A nanobody against a bacterial demethylmenaquinone methyltransferase

Target sequence: MKNPSPDNHLTSPIPPRTAVWRMFDRIAHRYDLLNRLLSFRQDVVWRKRVVNFLPERNQLHVLDLATGTGDLLIALQENSTRVASGVGIDLAEKMLEIGREKLRKKSLDERLTLQKGDAMAIPFPENTFDVVTIAFGIRNVEDVEKSLKEMYRVLKNKGRVLILEFSLPENRIFRAIYLFYFRNILPRIGGWISGDSTAYRYLNRTVETFPYGKEFCRLLQSAGFKEVSFTPLTFGIATIYQGDKVGEGSGHTI

Starting nanobody, numbered sequentially along the chain: QVQLQESGGGLVQPGGSLRLSCSASGSLSSMDVAGWYRQALGKQRELVANIFSDGRTIYIDSVKGRFTISRDNAKNMVYLQMNSLKPEDTAVYFCNALKLPNRENDKTQTYWGQGTQVTVSS

In silico complex, binder last:
């Protein structure tokens, strides 16, 4: 049997999801550049769009999962007057260190805190936050359902989850064009810049295989969220999902 | 199974200090996170401070620099030193402990104390 083609990113060796944070930690100083290049800076625009989905009340306490360098928390704090404070958690210590420096330079370190933590085992009790967010991280979680249940647990009643993640376009023609770019053009650019294509290959493989659209909404519903919906961005190459914790009568007291 | 009991609350003047104590009936060292939460009249319970088993701490912005959380696993105690108290700190303060999920147990175990009243006169 001949070896598979080295250019077939779906069959190439990539780290398991349990080790993904170590991979990102190794390239942490290039993370922002790589992310911007791979998305043509759309990731910055998409993060700002999340602001439009915040609950309309004031004094929101936000938890950001897989926060990386803190870009989403920064975008929420800089583009909304409704966010009182935010906590970001991630397993990748070097990314958190870079994020803390960004917070200091922007004078945001009084309101925003980044720390080590696991999205499958959120280190806060039930009913703690108004909003839980995750941007470009849920596809990397080993047990997505466990993480969604933890997000539900730590939300207050009337709290909201907001998930920003890559998706595939629904339009067949644009999907074909996007997949051609994604599979053929992007590897050359990513390999040139990073010098290590492992993080890039992982990105490609997980984006093509991760549930999106209605399929992901069903996962949110099974975790207990109500008013579940999704909003495609940039022709469907990214999607914002939302769900609410509506709360149960006597069950919302603790 | 851990039972938590708070003590040290009371009435204090603005600018004063109090030290809250939380006694754990079981092994505190087996808890991944210990913390203090507070609930003012008519408001939702909010985080004040957490301390992790590895010593990391988190404080909400309004108490940073004034409050200090610590834990003594040998004595099964969690403390909250509250300095420079303000009327806005008036609340019932609850001790909390968490055992986080692992490979064998996928459910967070949460333990709460009964709470202790802290009143800062204006």
């Amino acid at each position: 049997m001949k070896n598979p083609s080295p250019d077939n990113h779906l069959t190439s060796p990539i780290p398991p999801r349990t080790a993904v944070w170590r991979m990102f930690d190794r390239i942490a100083h290039r993370y922002d550049l790589l992310n911007r290049l791979l998305s043509f800076r759309q990731d910055v625009v998409w993060r700002k769009r999340v602001v439009n989905f915040l609950p309309e009340r004031n004094q929101l306490h936000v938890l950001d999962l897989a926060t990386g360098t803190g870009d989403l928390l920064i975008a929420l704090q800089e583009n909304s007057t409704r966010v009182a404070s935010g906590v970001g958690i991630d397993l990748a210590e070097k990314m958190l260190e870079i994020g803390r420096e960004k917070l200091r330079k922007k004078s945001l370190d009084e309101r925003l805190t980044l720390q080590k933590g696991d999205a499958m085992a959120i280190p806060f009790p039930e009913n703690t936050f108004d909003v839980v967010t995750i941007a470009f991280g849920i596809r990397n979680v080993e047990d997505v359902e466990k993480s969604l249940k933890e997000m539900y647990r730590v939300l207050k009643n009337k709290g909201r989850v907001l998930i920003l993640e890559f998706s595939l376009p629904e339009n067949r023609i644009f999907r074909a064009i996007y997949l051609f770019y994604f599979r053929n053009i992007l590897p050359r650019i990513g390999g040139w810049i990073s010098g290590d294509s492992t993080a890039y290959r992982y990105l490609n493989r997980t984006v093509e295989t991760f549930p999106y659209g209605k399929e992901f909404c069903r996962l949110l519903q099974s975790a207990g969220f109500k008013e579940v919906s999704f909003t495609p961005l940039t022709f469907g190459i990214a999607t914002i999902y939302q769900g609410d914790k509506v709360g149960e009568g006597s069950g919302h007291t603790i | 199974q851990v039972q938590l009991q708070e003590s040290g609350g009371g009435l204090v003047q603005p600018g004063g200090s109090l030290r809250l104590s939380c006694s754990a009936s079981g092994s505190l060292s087996s808890m991944d996170v210990a913390g203090w939460y507070r609930q003012a009249l008519g408001k939702q319970r909010e985080l004040v401070a957490n301390i992790f088993s590895d010593g990391r701490t988190i404080y909400i912005d309004s108490v940073k620099g004034r409050f200090t959380i610590s834990r003594d696993n040998a004595k099964n105690m969690v403390y909250l030193q509250m300095n420079s108290l303000k009327p806005e700190d008036t609340a019932v303060y609850f001790c909390n402990a968490l055992k986080l999920p692992n490979r064998e147990n996928d459910k967070t175990q949460t333990y709460w104390g009964q709470g202790t009243q802290v009143t800062v006169s204006s």

Every structure here was computed, and every verdict on binding was drawn from those models, with nothing measured.

Trial 1. We begin in the binder's CDR3. Carrying L98S, the nanobody was predicted to be a far weaker binder than the running best, at this point the starting design. The leucine had rested against P123, F124 and P125, a hydrophobic stretch of target loop. With serine, the model could not place the binder reliably. A small polar side chain presumably left that greasy surface uncovered, and L98 stayed.

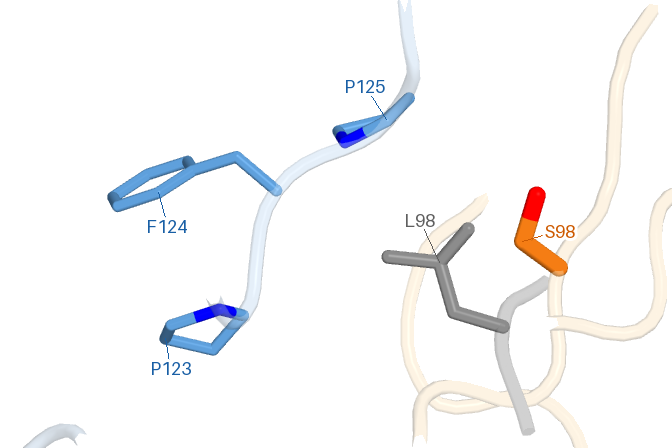
L98S beside target P123, F124 and P125, with the old side chain in gray, the new one in orange and the target's residues in blue. In every panel, a dashed line is a polar contact in that particular model; only those that persist from model to model count as bonds in the text.

Trial 2. For A34V in CDR1, R56T in CDR2 and T108R in CDR3, the predicted affinity improved. Position 34 made no lasting contact with either side chain. R56 had only grazed target Q115 and K116, whereas threonine lay against Q115 and hydrogen-bonded to it. T108 had hydrogen-bonded to E150 and R153 on a target helix. Arginine formed a salt bridge with E150, reached the backbone of target I122 with a hydrogen bond, and lay along R153 despite their shared positive charge. Elsewhere, binder K64 met target E110, while L47, I58 and N96 each gave up some packing. The arginine is a tempting explanation, but the mutations came together, and all three were carried forward.

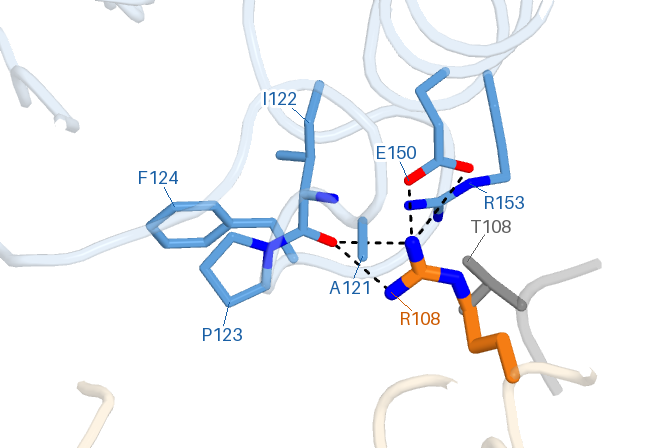
T108R with target A121 to F124, E150 and R153.

Trial 3. Against the running best, F52N and I58F in CDR2, together with R108T, were predicted to leave a much poorer binder. F52 had covered target Q115, P123 and F124, I58 had sat against V87, T113 and F124, and R108 had held the salt bridge. The variant had no dependable docking position. Losing an aromatic ring, crowding position 58 or removing the charge could each have contributed, and none of the mutations was kept.

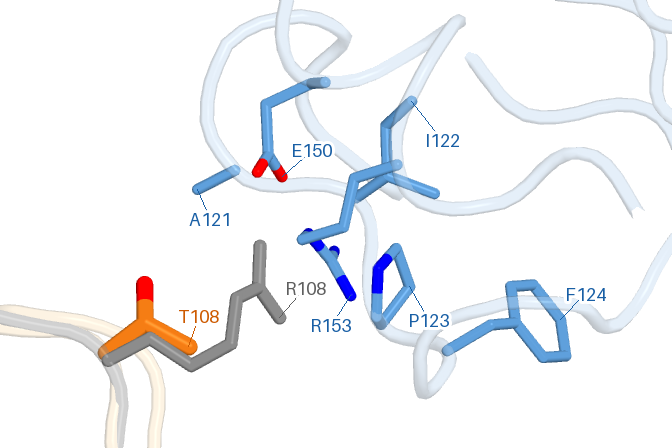
R108T, with the variant laid onto the earlier design's pose, near target I122, E150 and R153.

Trial 4. L98F, L100A and R108G, all in CDR3, made predicted binding far weaker. The leucines had shared target P123, with L98 also touching F124, and R108 had linked I122 to E150. No trustworthy complex emerged. Phenylalanine is bulkier than leucine, alanine covers less surface, and glycine has no side chain to offer E150, so we have several suspects. The running best stood.

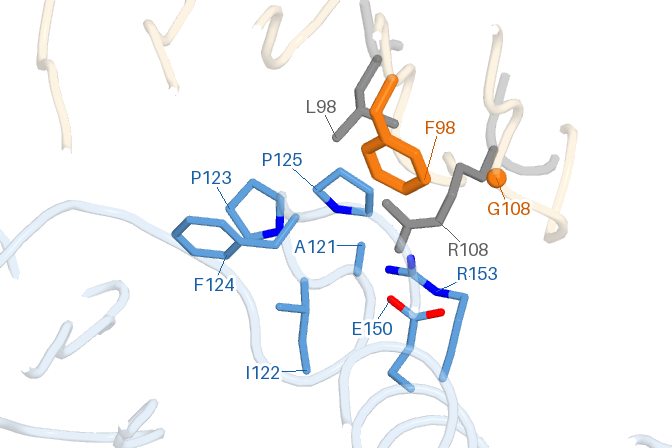
L98F and R108G with target A121 to P125, E150 and R153.

Trial 5. Carrying T56R, I58L and N96L, the nanobody was predicted to bind more strongly than the running best. The restored arginine at 56 traded threonine's hydrogen bond to target Q115 for a salt bridge with E97, and leaned on Q115 and the like-charged target R100. L58 touched the same target residues as the isoleucine had: V87, T113 and F124. In CDR3, N96 had hardly reached target P125, while leucine settled against it, a natural pairing of nonpolar side chains. All three went forward. Notice that position 56 had now changed in both directions within improved designs, so we cannot say which residue was better there.

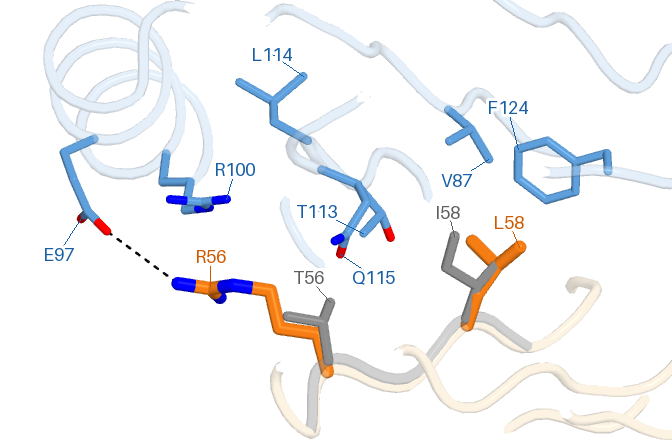
I58L and T56R with target V87, E97, R100, T113 to Q115 and F124.

Trial 6. For L100V alone, the predicted affinity improved. Leucine at this CDR3 position had touched target P123, and the shorter valine touched both A121 and P123. Nearby, binder L98 regained its contact with target P125. The compact, branched side chain may have let CDR3 sit more snugly along the target loop. This variant became the running best.

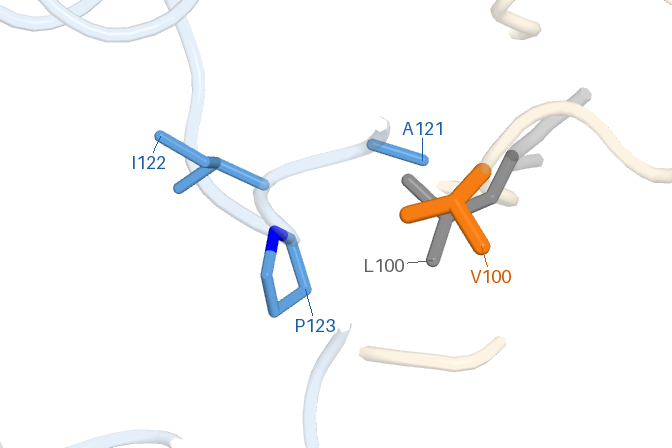
L100V with target A121, I122 and P123.

Trial 7. Against the running best, R108Q was predicted to leave a much poorer binder. Glutamine preserved the hydrogen bond to the backbone of target I122 and made one to R153, but the salt bridge with E150 and the packing along R153 were gone. Here we finally have position 108 on its own. Even relief from the like charge of R153 did not compensate, which suggests that arginine's charge and reach mattered more than hydrogen bonding alone. R108 stayed.

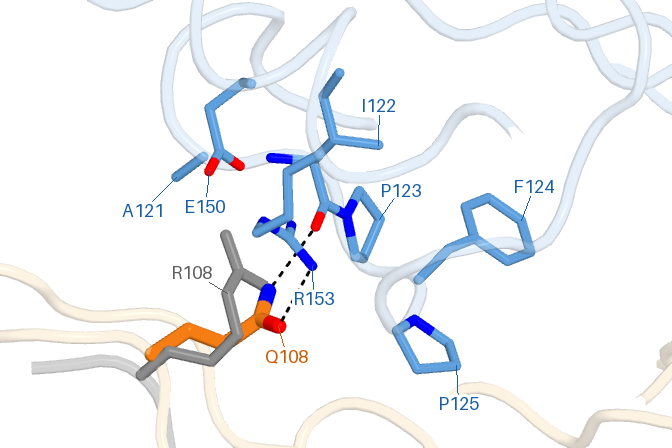
R108Q with target A121 to P125, E150 and R153.

Trial 8. L58I, V100L and R108T made predicted binding far weaker. These returned three positions to their starting residues, replacing the side chains that had met target V87, T113 and F124, covered A121 and P123, and paired with E150. The model found no convincing arrangement. The direction agreed with trials 6 and 7, although the contacts do not explain why residues tolerated at the start now cost the whole pose. The variant was dropped.

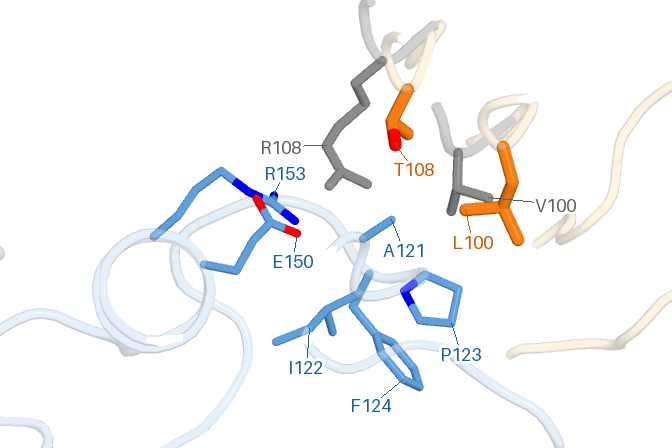
R108T and V100L, with the variant laid onto the earlier design's pose, near target A121 to F124, E150 and R153.

Trial 9. Carrying F52A, the nanobody was predicted to be a far weaker binder than the running best. The CDR2 phenylalanine had spanned target Q115 and F124, and alanine kept no stable contact. The binder shifted, and its L98 came away from target P125. The large ring therefore seems to have helped seat the whole nanobody, beyond covering its own patch. F52 was retained.

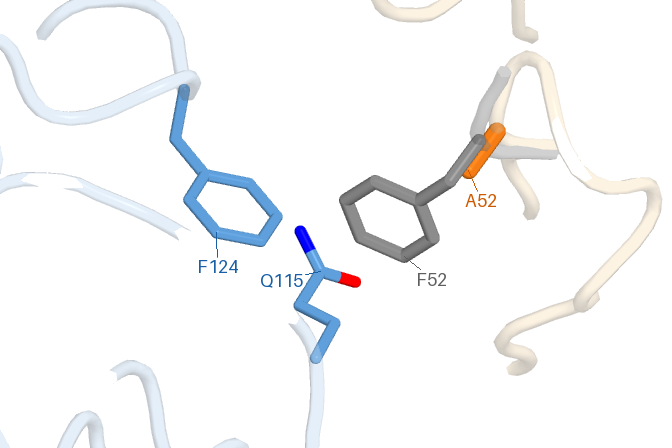
F52A with target Q115 and F124.

Trial 10. For P101L in CDR3, the predicted affinity was compromised, though less severely. Proline had only brushed target A121, and leucine found no steady partner. The other changes lay in CDR2: R56 lost its salt bridge with target E97, and L58 left target F124 and picked up H61. Because proline restricts the backbone, it may have been holding CDR3 in a shape that suited the rest of the interface. P101 remained.

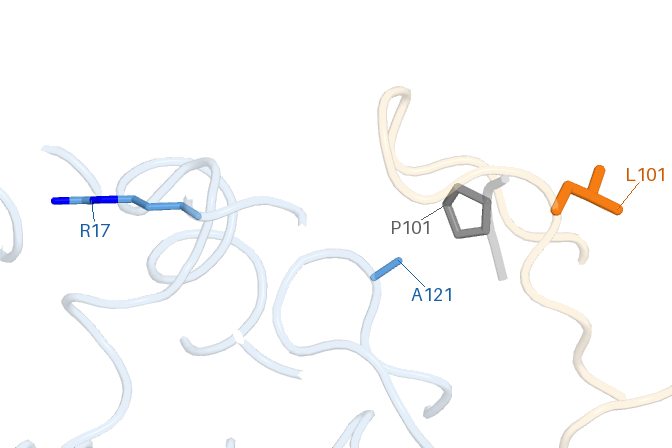
P101L with target R17 and A121.

Trial 11. Against the running best, L98W, P101H and R108W were predicted to leave a much poorer binder. L98 had fitted against target P123 to P125, P101 had skimmed A121, and R108 had paired with E150. With large rings at all three positions, no reliable complex was found. Crowding is plausible, but each position had already suffered from a single substitution, so we cannot assign the blame. None was kept.

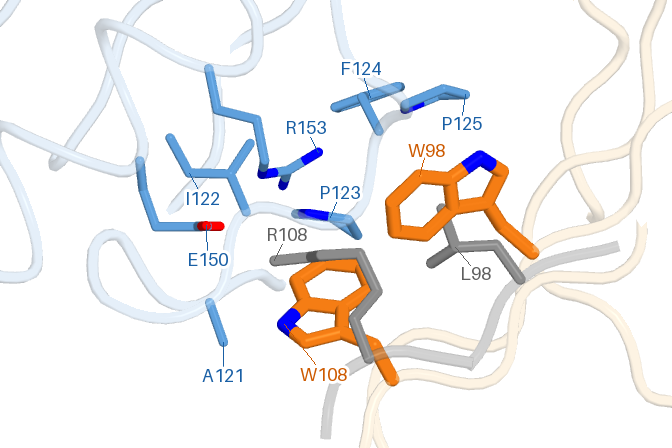
R108W and L98W with target A121 to P125, E150 and R153.

Trial 12. D54S and R56K in CDR2, with L98D, made predicted binding far weaker. D54 had hydrogen-bonded to target Q115, R56 had paired with E97, and L98 had covered P123 to P125. The variant could not be docked with confidence and was set aside. A charged aspartate on that hydrophobic stretch is the likeliest culprit, given the serine in trial 1, but the CDR2 mutations were not tested separately.

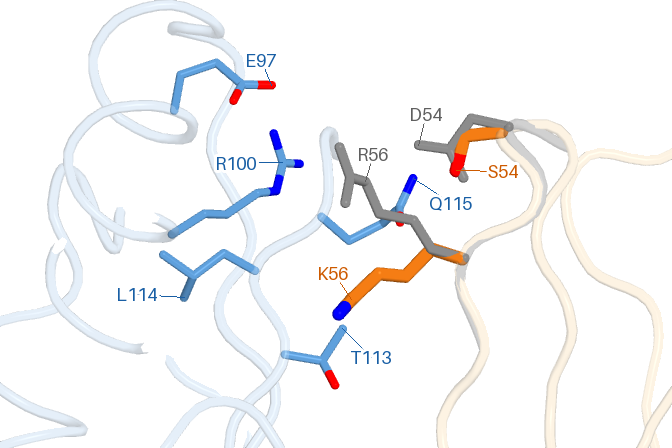
R56K and D54S, with the variant laid onto the earlier design's pose, near target E97, R100 and T113 to Q115.

Trial 13. Carrying F52N, V100L and the CDR3 mutation E104S, the nanobody was predicted to bind far more weakly than the running best. F52 had lain against target Q115 and F124, and V100 against A121 and P123, while E104 had no regular partner. The binder's placement became uncertain. Removing the ring and undoing the valine both ran against earlier single mutations, so this told us little about E104S. The running best held.

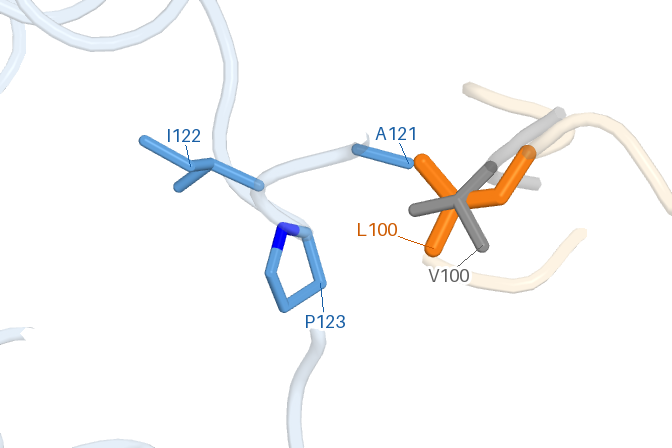
V100L with target A121, I122 and P123.

Trial 14. For F52Y, R56Q and Y59G, all in CDR2, the predicted affinity was severely compromised. Tyrosine kept phenylalanine's contacts with target Q115 and F124. Glutamine at 56 lost the salt bridge with E97 and only skimmed target R100, L114 and Q115. Position 59 had no steady contact before or after, though glycine might have loosened the backbone. Binder L98 also slipped off target P125. Keeping a ring at 52 was evidently not enough to offset the rest, and the variant was discarded.

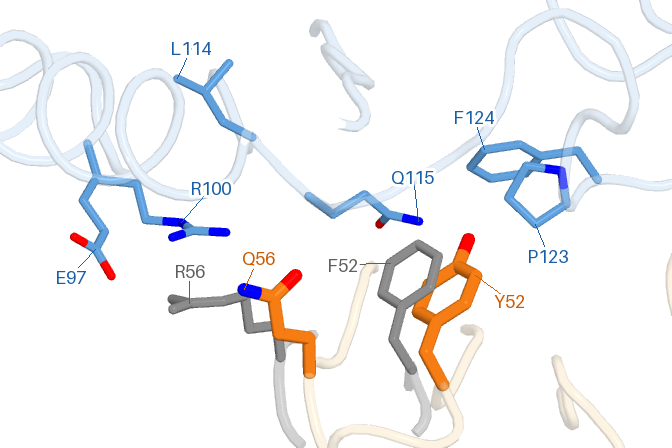
R56Q and F52Y with target E97, R100, L114, Q115, P123 and F124.

The best design overall came from trial 6. It differed from the start by A34V, I58L, N96L, L100V and T108R, had a confidently modelled interface, and was predicted to bind far better.

Final sequence: QVQLQESGGGLVQPGGSLRLSCSASGSLSSMDVVGWYRQALGKQRELVANIFSDGRTLYIDSVKGRFTISRDNAKNMVYLQMNSLKPEDTAVYFCLALKVPNRENDKRQTYWGQGTQVTVSS

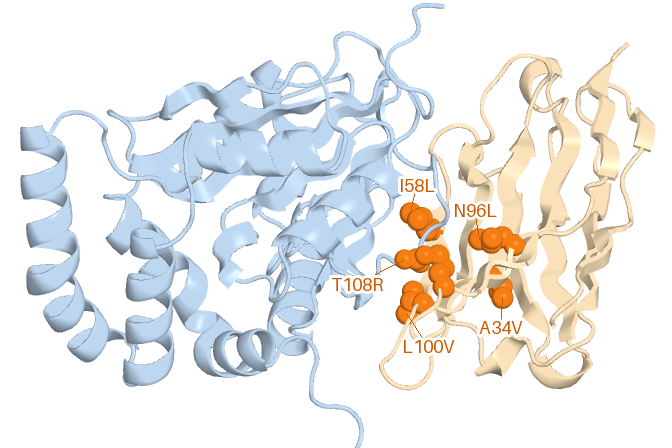
The whole final complex, with the target in pale blue, the binder in pale orange and the side chains that differ from the start as orange spheres.

So what did this target want? The predictions favored nonpolar cover for its loop from A121 to P125: leucine at binder position 98, a compact valine at 100 and phenylalanine at 52, supported by V33, Y37, L58, L96 and W112. Around that patch, they favored arginine at 108, reaching target E150 and the I122 backbone. Binder R56 paired with target E97 and D54 bonded to Q115, though neither was tested alone, and proline at 101 was preferred despite its slight contact. The predictions argued against a polar residue at 98, a small one at 52, a neutral one at 108, and loading CDR3 with bulky rings.